# Reshaping an antibody interface on a bacterial HEAT repeat protein

An arginine sits where a helix of the target gives way to a loop, with acidic residues just before it and a lysine just after. The target is a bacterial HEAT repeat domain-containing protein, and the binder is an antibody Fv.

Target sequence: MVFNLLKNESASQRIQAVNYSEELSSPDSEIIEALINTLNSDKSTNVRLAAVYSLARFKTNNKVKNAFIETLNKQDDPMIQIVIINILVEMEEVKAVDELQDLLRNKDLNEQVKKQAEMGVEVLS

Starting design: VH: QVQLVESGGGVVQPGRSLRLSCAASGFTFSKHRMHWVRQTPDRGLEWVAIISLDGSKKFYADSVKGRFTISRDNYKNTLYLQMNSLRAEDTAVYFCAREEFDIKEGDSRLYWGQGTLVTVSS VL: DIQMTQSPSTLSASVGDRVTITCRASQSIYDNLAWYQQKPGKAPKLLIYKASTLETGVPSRFSGSGSGTEFTLTISGLQPDDFVTYYCLQQYKPFTFGQGTKVEIK

This is the structural model for those sequences.
């Protein structure tokens, strides 16, 4: 059911699929991988953001941590960027420092994203 | 006292391999991206490779991709460059460099060792 | 790769002169440009980063300007120790040097 809804043409139905996956109590590697794919490739910013919040539950999962690090510089939406930075700081993920520094080299960066990235580098360093 | 000391340079024949080392001291090695840069009299400075803080990400200049491997040992505070299939055009002084990121400026400063000479000739 | 074009390759001048060295990037690098000085047989020494920010201990006769794709290093009142080689370095992605400018005494 979750996998079929994640392929639905409607963004609202894809968000519903992400929310439905949050009702599952145990980590399922196939569901986690589907959510990571949604985060990386969904056309809708709201669907990607929903995937971020759903994945944030898996704070100790290395696949999820790596997915957040790898996607950070590929996202173009300031809200997604800010939320991911906050999650990486909460996870105390030192590997994120390189990606945060790369974000800060872009002088067209959203000002709130910039502030968040600066905080992230300070805390994690 | 911050120090970067390169070693392992020498004279080798084309097609052979050589491994360079860079011993780091006086700073927290694992908190810095590290670089290899080389220099020849006719081509000047050329960036060669960069490695992330934990060694998980590596980038190479096109001229060395597939032949050279950058690595680091954060326990030993040492940076390495494995150079395979060496060519005459790889002859250069090789520098290691520490990257210092300035958070407020959003830019970096490089601080360099003294270099080690690699000569590739028949 | 971002290409850096540095000019001139060689510059002749006298002590006290004001000289200008230019670097152009093949695409915008914002202000992620550094200038390095290199004396013969020595490692490069940082002069300027973020296009215009002077490194600590660098004399004020050195100044940098520019953003985007065009950058300039200016040396006002050349001193004997300044007749050496200068390189620009783009630090946006990944890292690329200019070809260098040798400043020679006239």
């Amino acid at each position: 059911m979750v996998f079929n809804l994640l392929k639905n043409e409607s963004a609202s139905q894809r968000i519903q699929a992400v929310n439905y996956s949050e009702e599952l109590s145990s980590p399922d590697s196939e569901i986690i991988e589907a959510l990571i794919n949604t985060l990386n490739s969904d056309k809708s910013t709201n669907v990607r953001l929903a995937a971020v919040y759903s994945l944030a539950r898996f704070k100790t999962n290395n696949k999820v941590k790596n997915a957040f690090i790898e996607t950070l510089n590929k996202q173009d939406d300031p809200m997604i960027q800010i939320v991911i930075i906050n999650i990486l700081v909460e996870m105390e993920e030192v590997k994120a420092v390189d990606e945060l520094q790369d974000l800060l080299r872009n002088k067209d960066l959203n000002e709130q994203v910039k502030k968040q990235a600066e905080m992230g580098v300070e805390v994690l360093s | 006292q911050v120090q970067l000391v390169e070693s392992g340079g020498g004279v080798v024949q084309p097609g052979r391999s050589l491994r360079l080392s860079c011993a780091a001291s006086g700073f927290t090695f694992s908190k810095h991206r590290m670089h290899w840069v080389r220099q020849t009299p006719d081509r000047g400075l050329e960036w060669v490779a960069i490695i992330s803080l934990d060694g998980s990400k590596k980038f190479y200049a096109d001229s060395v991709k597939g032949r050279f491997t950058i690595s680091r040992d954060n326990y030993k505070n040492t940076l390495y460059l494995q150079m395979n299939s060496l060519r005459a055009e790889d002859t250069a002084v090789y520098f290691c460099a520490r990257e210092e990121f300035d958070i407020k400026e959003g830019d970096s400063r490089l601080y360099w060792g003294q270099g080690t000479l690699v000569t590739v000739s028949s | 790769d971002i290409q850096m074009t540095q000019s001139p390759s060689t510059l002749s001048a006298s002590v006290g002169d004001r000289v200008t060295i230019t670097c152009r990037a093949s695409q915008s690098i914002y202000d992620n440009l550094a200038w390095y000085q290199q004396k013969p047989g020595k490692a490069p020494k940082l002069l300027i980063y973020k296009a215009s920010t002077l490194e600590t201990g660098v004399p004020s006769r050195f100044s940098g300007s520019g953003s985007g794709t065009e950058f300039t290093l200016t040396i006002s009142g050349l001193q004997p120790d300044d007749f050496v080689t200068y390189y620009c370095l783009q630090q946006y992605k990944p890292f690329t040097f200019g070809q260098g400018t040798k400043v020679e005494i006239k």

That arginine is target Arg105. Numbering runs sequentially along each chain, not by an antibody scheme. All structures here, and the binding outcomes drawn from them, are computed rather than measured.

## Heavy-chain glutamate 99 to aspartate and glycine 106 to phenylalanine; light-chain asparagine 32 and tyrosine 92 to glutamine

Heavy-chain Glu99 forms a salt bridge with target Arg105, which both light-chain residues also touch. Light-chain Asn32 and the heavy-chain Gly106 backbone hydrogen-bond to target Lys107.

In short, binding is predicted to be far worse than at the start. No reliable complex emerges, so the cause cannot be traced.

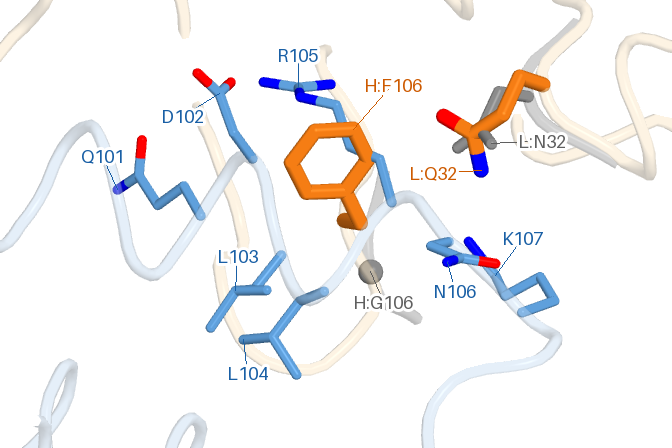
Heavy-chain glycine 106 to phenylalanine and light-chain asparagine 32 to glutamine are overlaid on the earlier pose, with old side chains gray, new ones orange and target residues Gln101 to Lys107 blue. Each close-up shows one of several predicted models, with close polar atoms joined by dashes; the discussion ignores those that don't recur across predictions.

## Heavy-chain glycine 106 to arginine; light-chain asparagine 32 to aspartate

Both original residues hydrogen-bond to target Lys107, and the asparagine also bonds to the backbone of target Arg105.

This variant's affinity is estimated to be higher than the starting design's, and both substitutions are carried forward. Light-chain Asp32 forms a salt bridge with target Lys107. Heavy-chain Arg106, in CDR-H3, keeps its backbone bond, lies against target Leu104 and Lys114, and bonds to the target Asn106 backbone. Added reach and charge pairing probably outweigh the lost hydrogen bonds and the like charge of target Lys114.

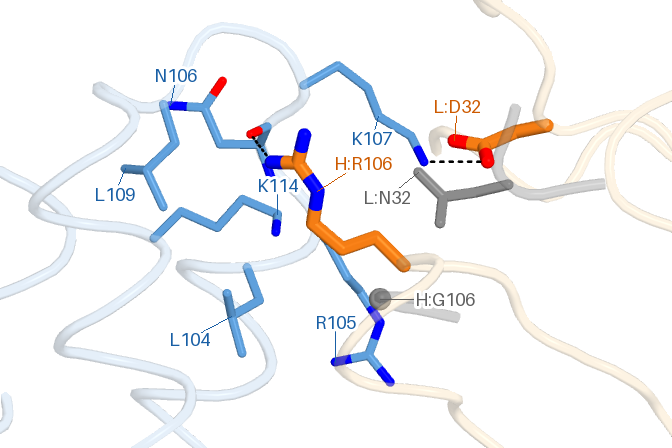
Heavy-chain glycine 106 to arginine and light-chain asparagine 32 to aspartate appear with target Leu104, Lys107 and Lys114.

## Heavy-chain arginine 33 to glutamate and glycine 55 to serine

Heavy-chain Arg33, in CDR-H1, sits near the similarly charged target Arg105. The glycine has no lasting contact.

Judged against the best design so far, the pair confers greatly diminished predicted binding. Reversing the charge looks chemically sensible, but there is no dependable pose to explain the result.

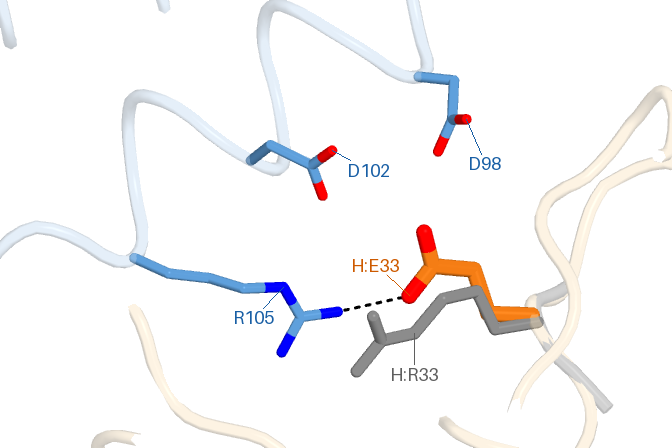
Heavy-chain arginine 33 to glutamate appears with target Asp98, Asp102 and Arg105.

## Heavy-chain serine 52 to threonine and arginine 106 to leucine

The serine grazes target Asp98, while the arginine engages target Leu104, Asn106, Lys107 and Lys114.

The computed binding call is a large loss, with no settled pose. Leucine cannot make side-chain hydrogen bonds, which may contribute, although neither substitution is isolated.

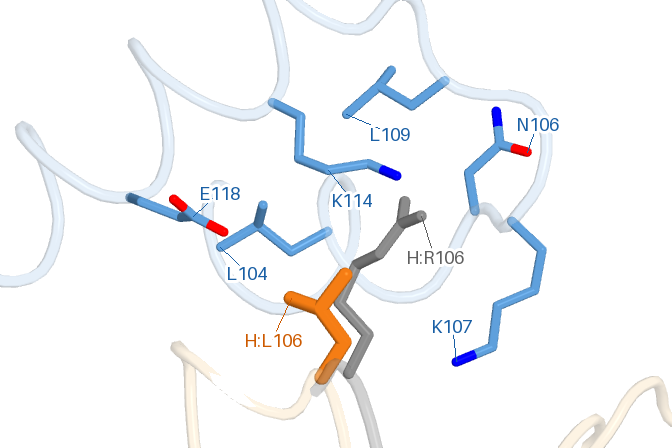
Heavy-chain arginine 106 to leucine appears with target Leu104, Asn106 and Lys114.

## Heavy-chain serines 52 and 56 to threonine and serine 108 to lysine

Heavy-chain Ser52 and Ser108 brush target Asp98 and Arg105, respectively. Heavy-chain Ser56 has no consistent partner.

Given these substitutions, the antibody is expected to bind far worse. Its placement is uncertain, so repulsion between the new lysine and target Arg105 is only a conjecture.

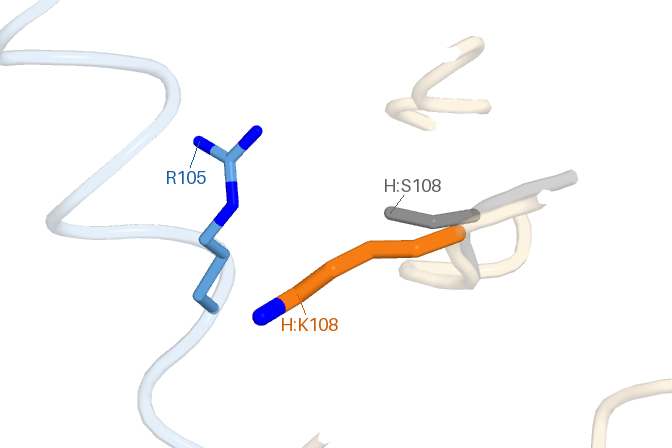
Heavy-chain serine 108 to lysine appears beside target Arg105.

## Heavy-chain arginine 33 to glutamate and leucine 53 to arginine

Heavy-chain Arg33 neighbours target Arg105, and the leucine, in CDR-H2, rests against target Asp98.

Assessed against the target, this variant shows a large predicted loss in affinity. No credible complex is available to suggest why.

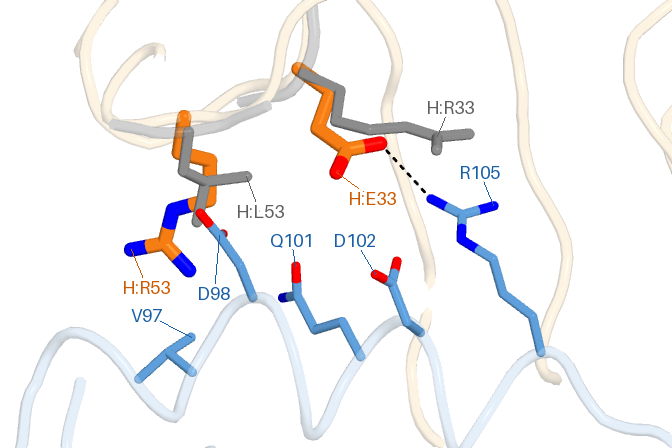
Heavy-chain arginine 33 to glutamate and leucine 53 to arginine appear with target Val97, Asp98 and Arg105.

## Heavy-chain arginine 33 to glutamate, serine 52 to threonine and serine 108 to lysine

Heavy-chain Arg33 and Ser108 both lie near target Arg105, and heavy-chain Ser52 skims target Asp98.

The short version is that predicted binding is far worse. Again the pose is unresolved, and no single substitution can be blamed.

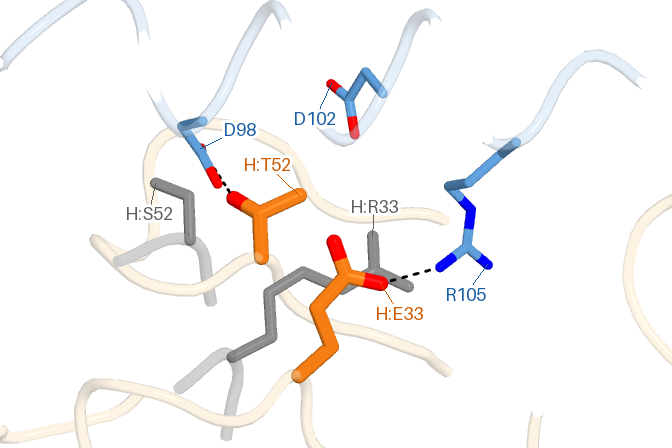
Heavy-chain arginine 33 to glutamate and serine 52 to threonine appear with target Asp98, Asp102 and Arg105.

## Heavy-chain serines 52 and 56 to threonine and leucine 53 to arginine

Of these CDR-H2 residues, Leu53 leans on target Asp98, heavy-chain Ser52 just reaches it, and Ser56 has no stable contact.

Affinity is estimated to be lower than that of the best design so far. Heavy-chain Thr52 and Arg53 both meet target Asp98, and the arginine also reaches target Val97. Losses elsewhere may outweigh this, including the salt bridge from heavy-chain Lys57 to target Asp102 and the backbone bond from heavy-chain Arg106 to target Lys107.

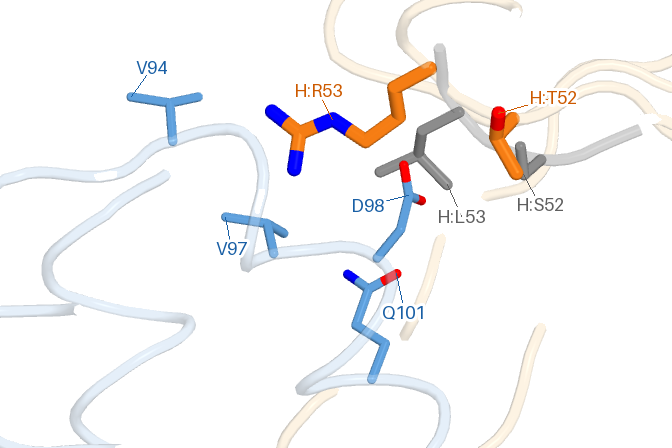
Heavy-chain serine 52 to threonine and leucine 53 to arginine appear with target Val97 and Asp98.

## Heavy-chain leucine 53 to phenylalanine, lysine 57 to arginine and arginine 106 to lysine; light-chain tyrosine 92 to aspartate

The leucine touches target Asp98, and heavy-chain Lys57 pairs with target Asp98, Glu99 and Asp102. Heavy-chain Arg106 bonds to target Asn106 and Lys107, and the tyrosine grazes the latter.

Judged against the best design so far, the set confers diminished predicted binding. Heavy-chain Arg57 keeps the salt bridges, the phenylalanine adds contact with target Val97, and the aspartate finds no partner. Heavy-chain Lys106 pairs with target Glu118 but lacks the arginine's loop bonds, and light-chain Asp31 loses its bridge to target Lys107. A looser hold on that loop may be responsible.

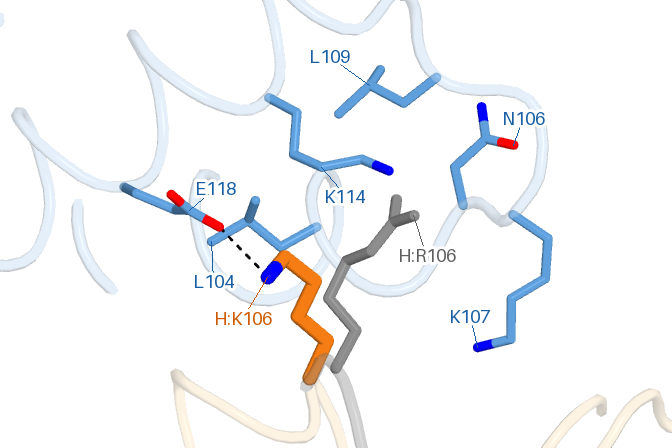
Heavy-chain arginine 106 to lysine appears with target Asn106, Lys107 and Glu118.

## Heavy-chain aspartate 54 to histidine and isoleucine 103 to valine

The aspartate sits near another negative charge, target Asp98. The isoleucine contacts target Leu104, Glu118, Val121 and Glu122.

The computed binding call is a gain, and both substitutions are kept. Heavy-chain His54 nestles against target Val94, Lys95 and Asp98. That aspartate gains hydrogen bonds from heavy-chain Ser52 and the backbone at heavy-chain positions 53 and 54. The valine touches only target Glu118, so relief of repulsion is the more plausible explanation, though the substitutions are not tested separately.

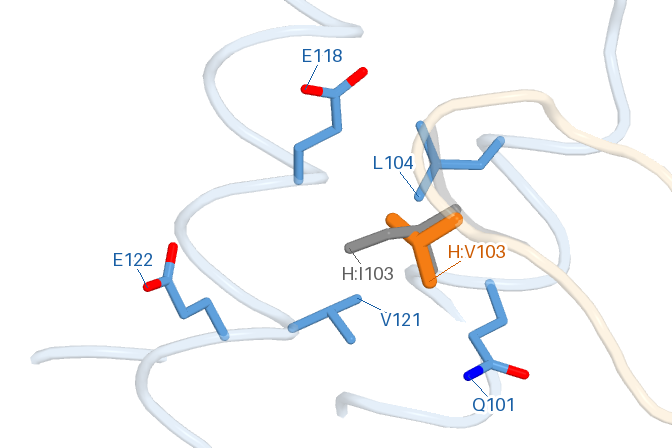
Heavy-chain isoleucine 103 to valine appears with target Leu104, Glu118 and Val121.

## Heavy-chain serines 52 and 56 to threonine and glycine 55 to serine

In the best design so far, all three residues hydrogen-bond to target Asp98, the glycine through its backbone.

With these substitutions, the antibody is predicted to bind better, and all three are carried forward. The bonds persist, and heavy-chain Thr56 adds packing against target Lys95 and Asp98. Threonine keeps serine's hydroxyl while adding a methyl group, which may tighten the fit.

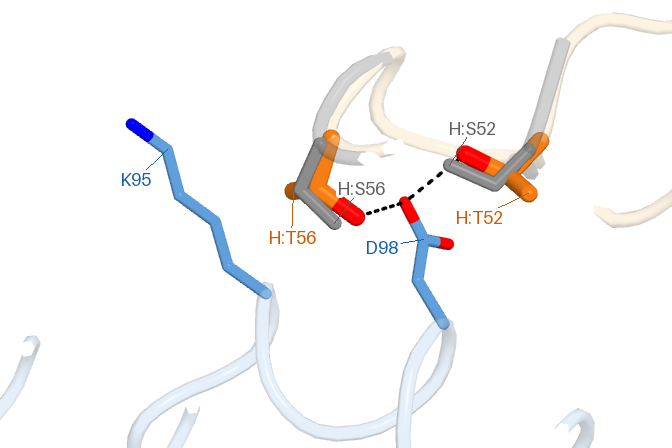
Heavy-chain serines 52 and 56 to threonine appear with target Lys95 and Asp98.

## Heavy-chain phenylalanine 101 to tyrosine, arginine 106 to lysine and serine 108 to alanine

The phenylalanine covers target Gln101, Leu104 and Arg105, the last of which the serine brushes. The arginine bonds to target Leu104, Asn106 and Lys107.

Assessed against the target, this variant shows a large modelled loss in affinity. The tyrosine touches only target Arg105, the lysine bonds only to target Leu104, and the alanine loses contact. These conservative changes together appear to loosen CDR-H3.

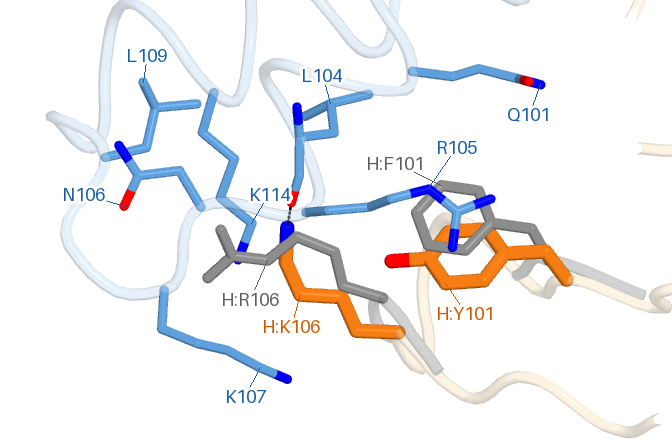
Heavy-chain phenylalanine 101 to tyrosine and arginine 106 to lysine appear with target Gln101, Leu104 and Arg105.

## Heavy-chain leucine 53 to tyrosine and glutamate 99 to leucine; light-chain tyrosine 30 to lysine

Heavy-chain Leu53 meets target Asp98 and Gln101, and the glutamate pairs with target Arg105. Light-chain Tyr30 lies against target Lys107 and bonds to target Asp108.

In brief, binding is expected to be far worse, and no trustworthy pose results. Removing a salt bridge and placing a positive charge near target Lys107 are both possible causes.

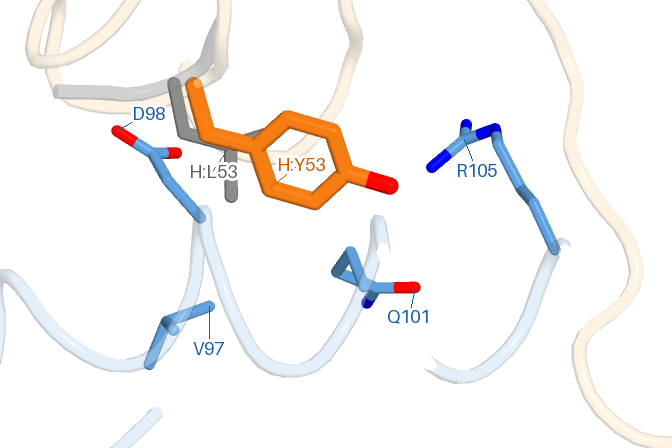
Heavy-chain leucine 53 to tyrosine appears with target Val97, Asp98 and Gln101.

## Heavy-chain arginine 33 to glutamine, leucine 53 to lysine, lysine 57 to asparagine and serine 108 to glutamine

The arginine and serine adjoin target Arg105, and the leucine meets target Asp98 and Gln101. Heavy-chain Lys57 forms salt bridges with target Glu99 and Asp102.

Affinity is estimated to be far lower than that of the best design so far. Heavy-chain Gln33 and Lys53 contact target Gln101, and heavy-chain Gln108 bonds to target Arg105. The asparagine, however, offers only a hydrogen bond to target Glu99. The missing salt bridges and lost packing against target Lys95 may explain the decline.

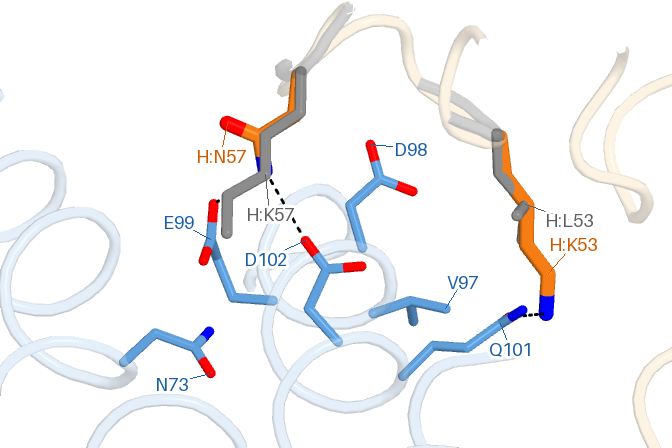
Heavy-chain leucine 53 to lysine and lysine 57 to asparagine appear with target Glu99, Gln101 and Asp102.

## Heavy-chain arginine 33 to glutamate and leucine 53 to arginine; light-chain tyrosine 92 to glutamine and lysine 93 to isoleucine

Heavy-chain Arg33 presses against target Arg105, and the leucine meets target Asp98 and Gln101. In CDR-L3, the tyrosine touches target Lys107, while the lysine has no regular partner.

Judged against the best design so far, the set confers improved predicted binding, and all four are kept. Target Arg105 gains a salt bridge from heavy-chain Glu33 and packing from light-chain Ile93. Heavy-chain Arg53 lies along target Val97 and bonds to target Ser125, while the glutamine loses contact.

Less positive charge around target Arg105 probably helps. Yet the same heavy-chain pair fares very poorly in an earlier variant, so its value seems to depend on the remodelled heavy-chain loops, the light-chain substitutions, or both.

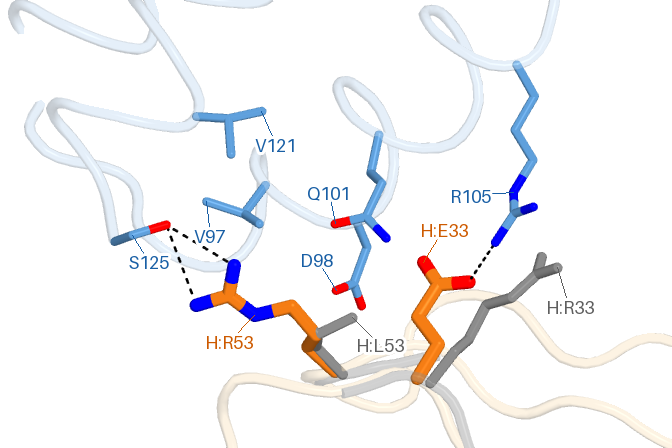
Heavy-chain arginine 33 to glutamate and leucine 53 to arginine appear with target Val97, Arg105 and Ser125.

## The resulting design

This last variant is the best overall, with a confidently modelled interface and far better predicted binding than the start.

Final design: VH: QVQLVESGGGVVQPGRSLRLSCAASGFTFSKHEMHWVRQTPDRGLEWVAIITRHSTKKFYADSVKGRFTISRDNYKNTLYLQMNSLRAEDTAVYFCAREEFDVKERDSRLYWGQGTLVTVSS VL: DIQMTQSPSTLSASVGDRVTITCRASQSIYDDLAWYQQKPGKAPKLLIYKASTLETGVPSRFSGSGSGTEFTLTISGLQPDDFVTYYCLQQQIPFTFGQGTKVEIK

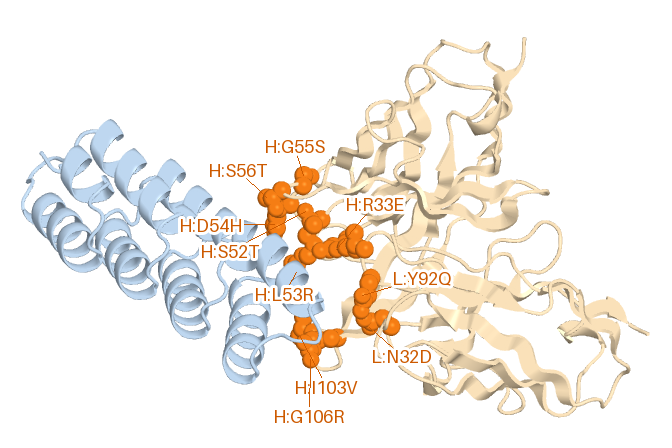
The final complex shows the target in pale blue and the antibody in pale orange, with substituted side chains as orange spheres.

## What this target wants

Around target Arg105, the predictions favor glutamates at heavy-chain positions 33 and 99, with nonpolar packing from heavy-chain Phe101 and light-chain Ile93. For the loop bearing target Lys107, they favor light-chain Tyr30, Asp31 and Asp32, together with the long, hydrogen-bonding heavy-chain Arg106.

At target Asp98, they favor backbone and hydroxyl hydrogen bonds from heavy-chain positions 52 to 56, with no acid at 54. Beside these, a positive charge at heavy-chain position 57 complements target Glu99 and Asp102.

The predictions disfavor combinations that put lysine at heavy-chain position 108 or light-chain position 30, or that replace heavy-chain Lys57, Glu99, Phe101 or Arg106. Because every variant changes several residues, these preferences apply to combinations, and a substitution that fares poorly in one setting may be worth retesting in another.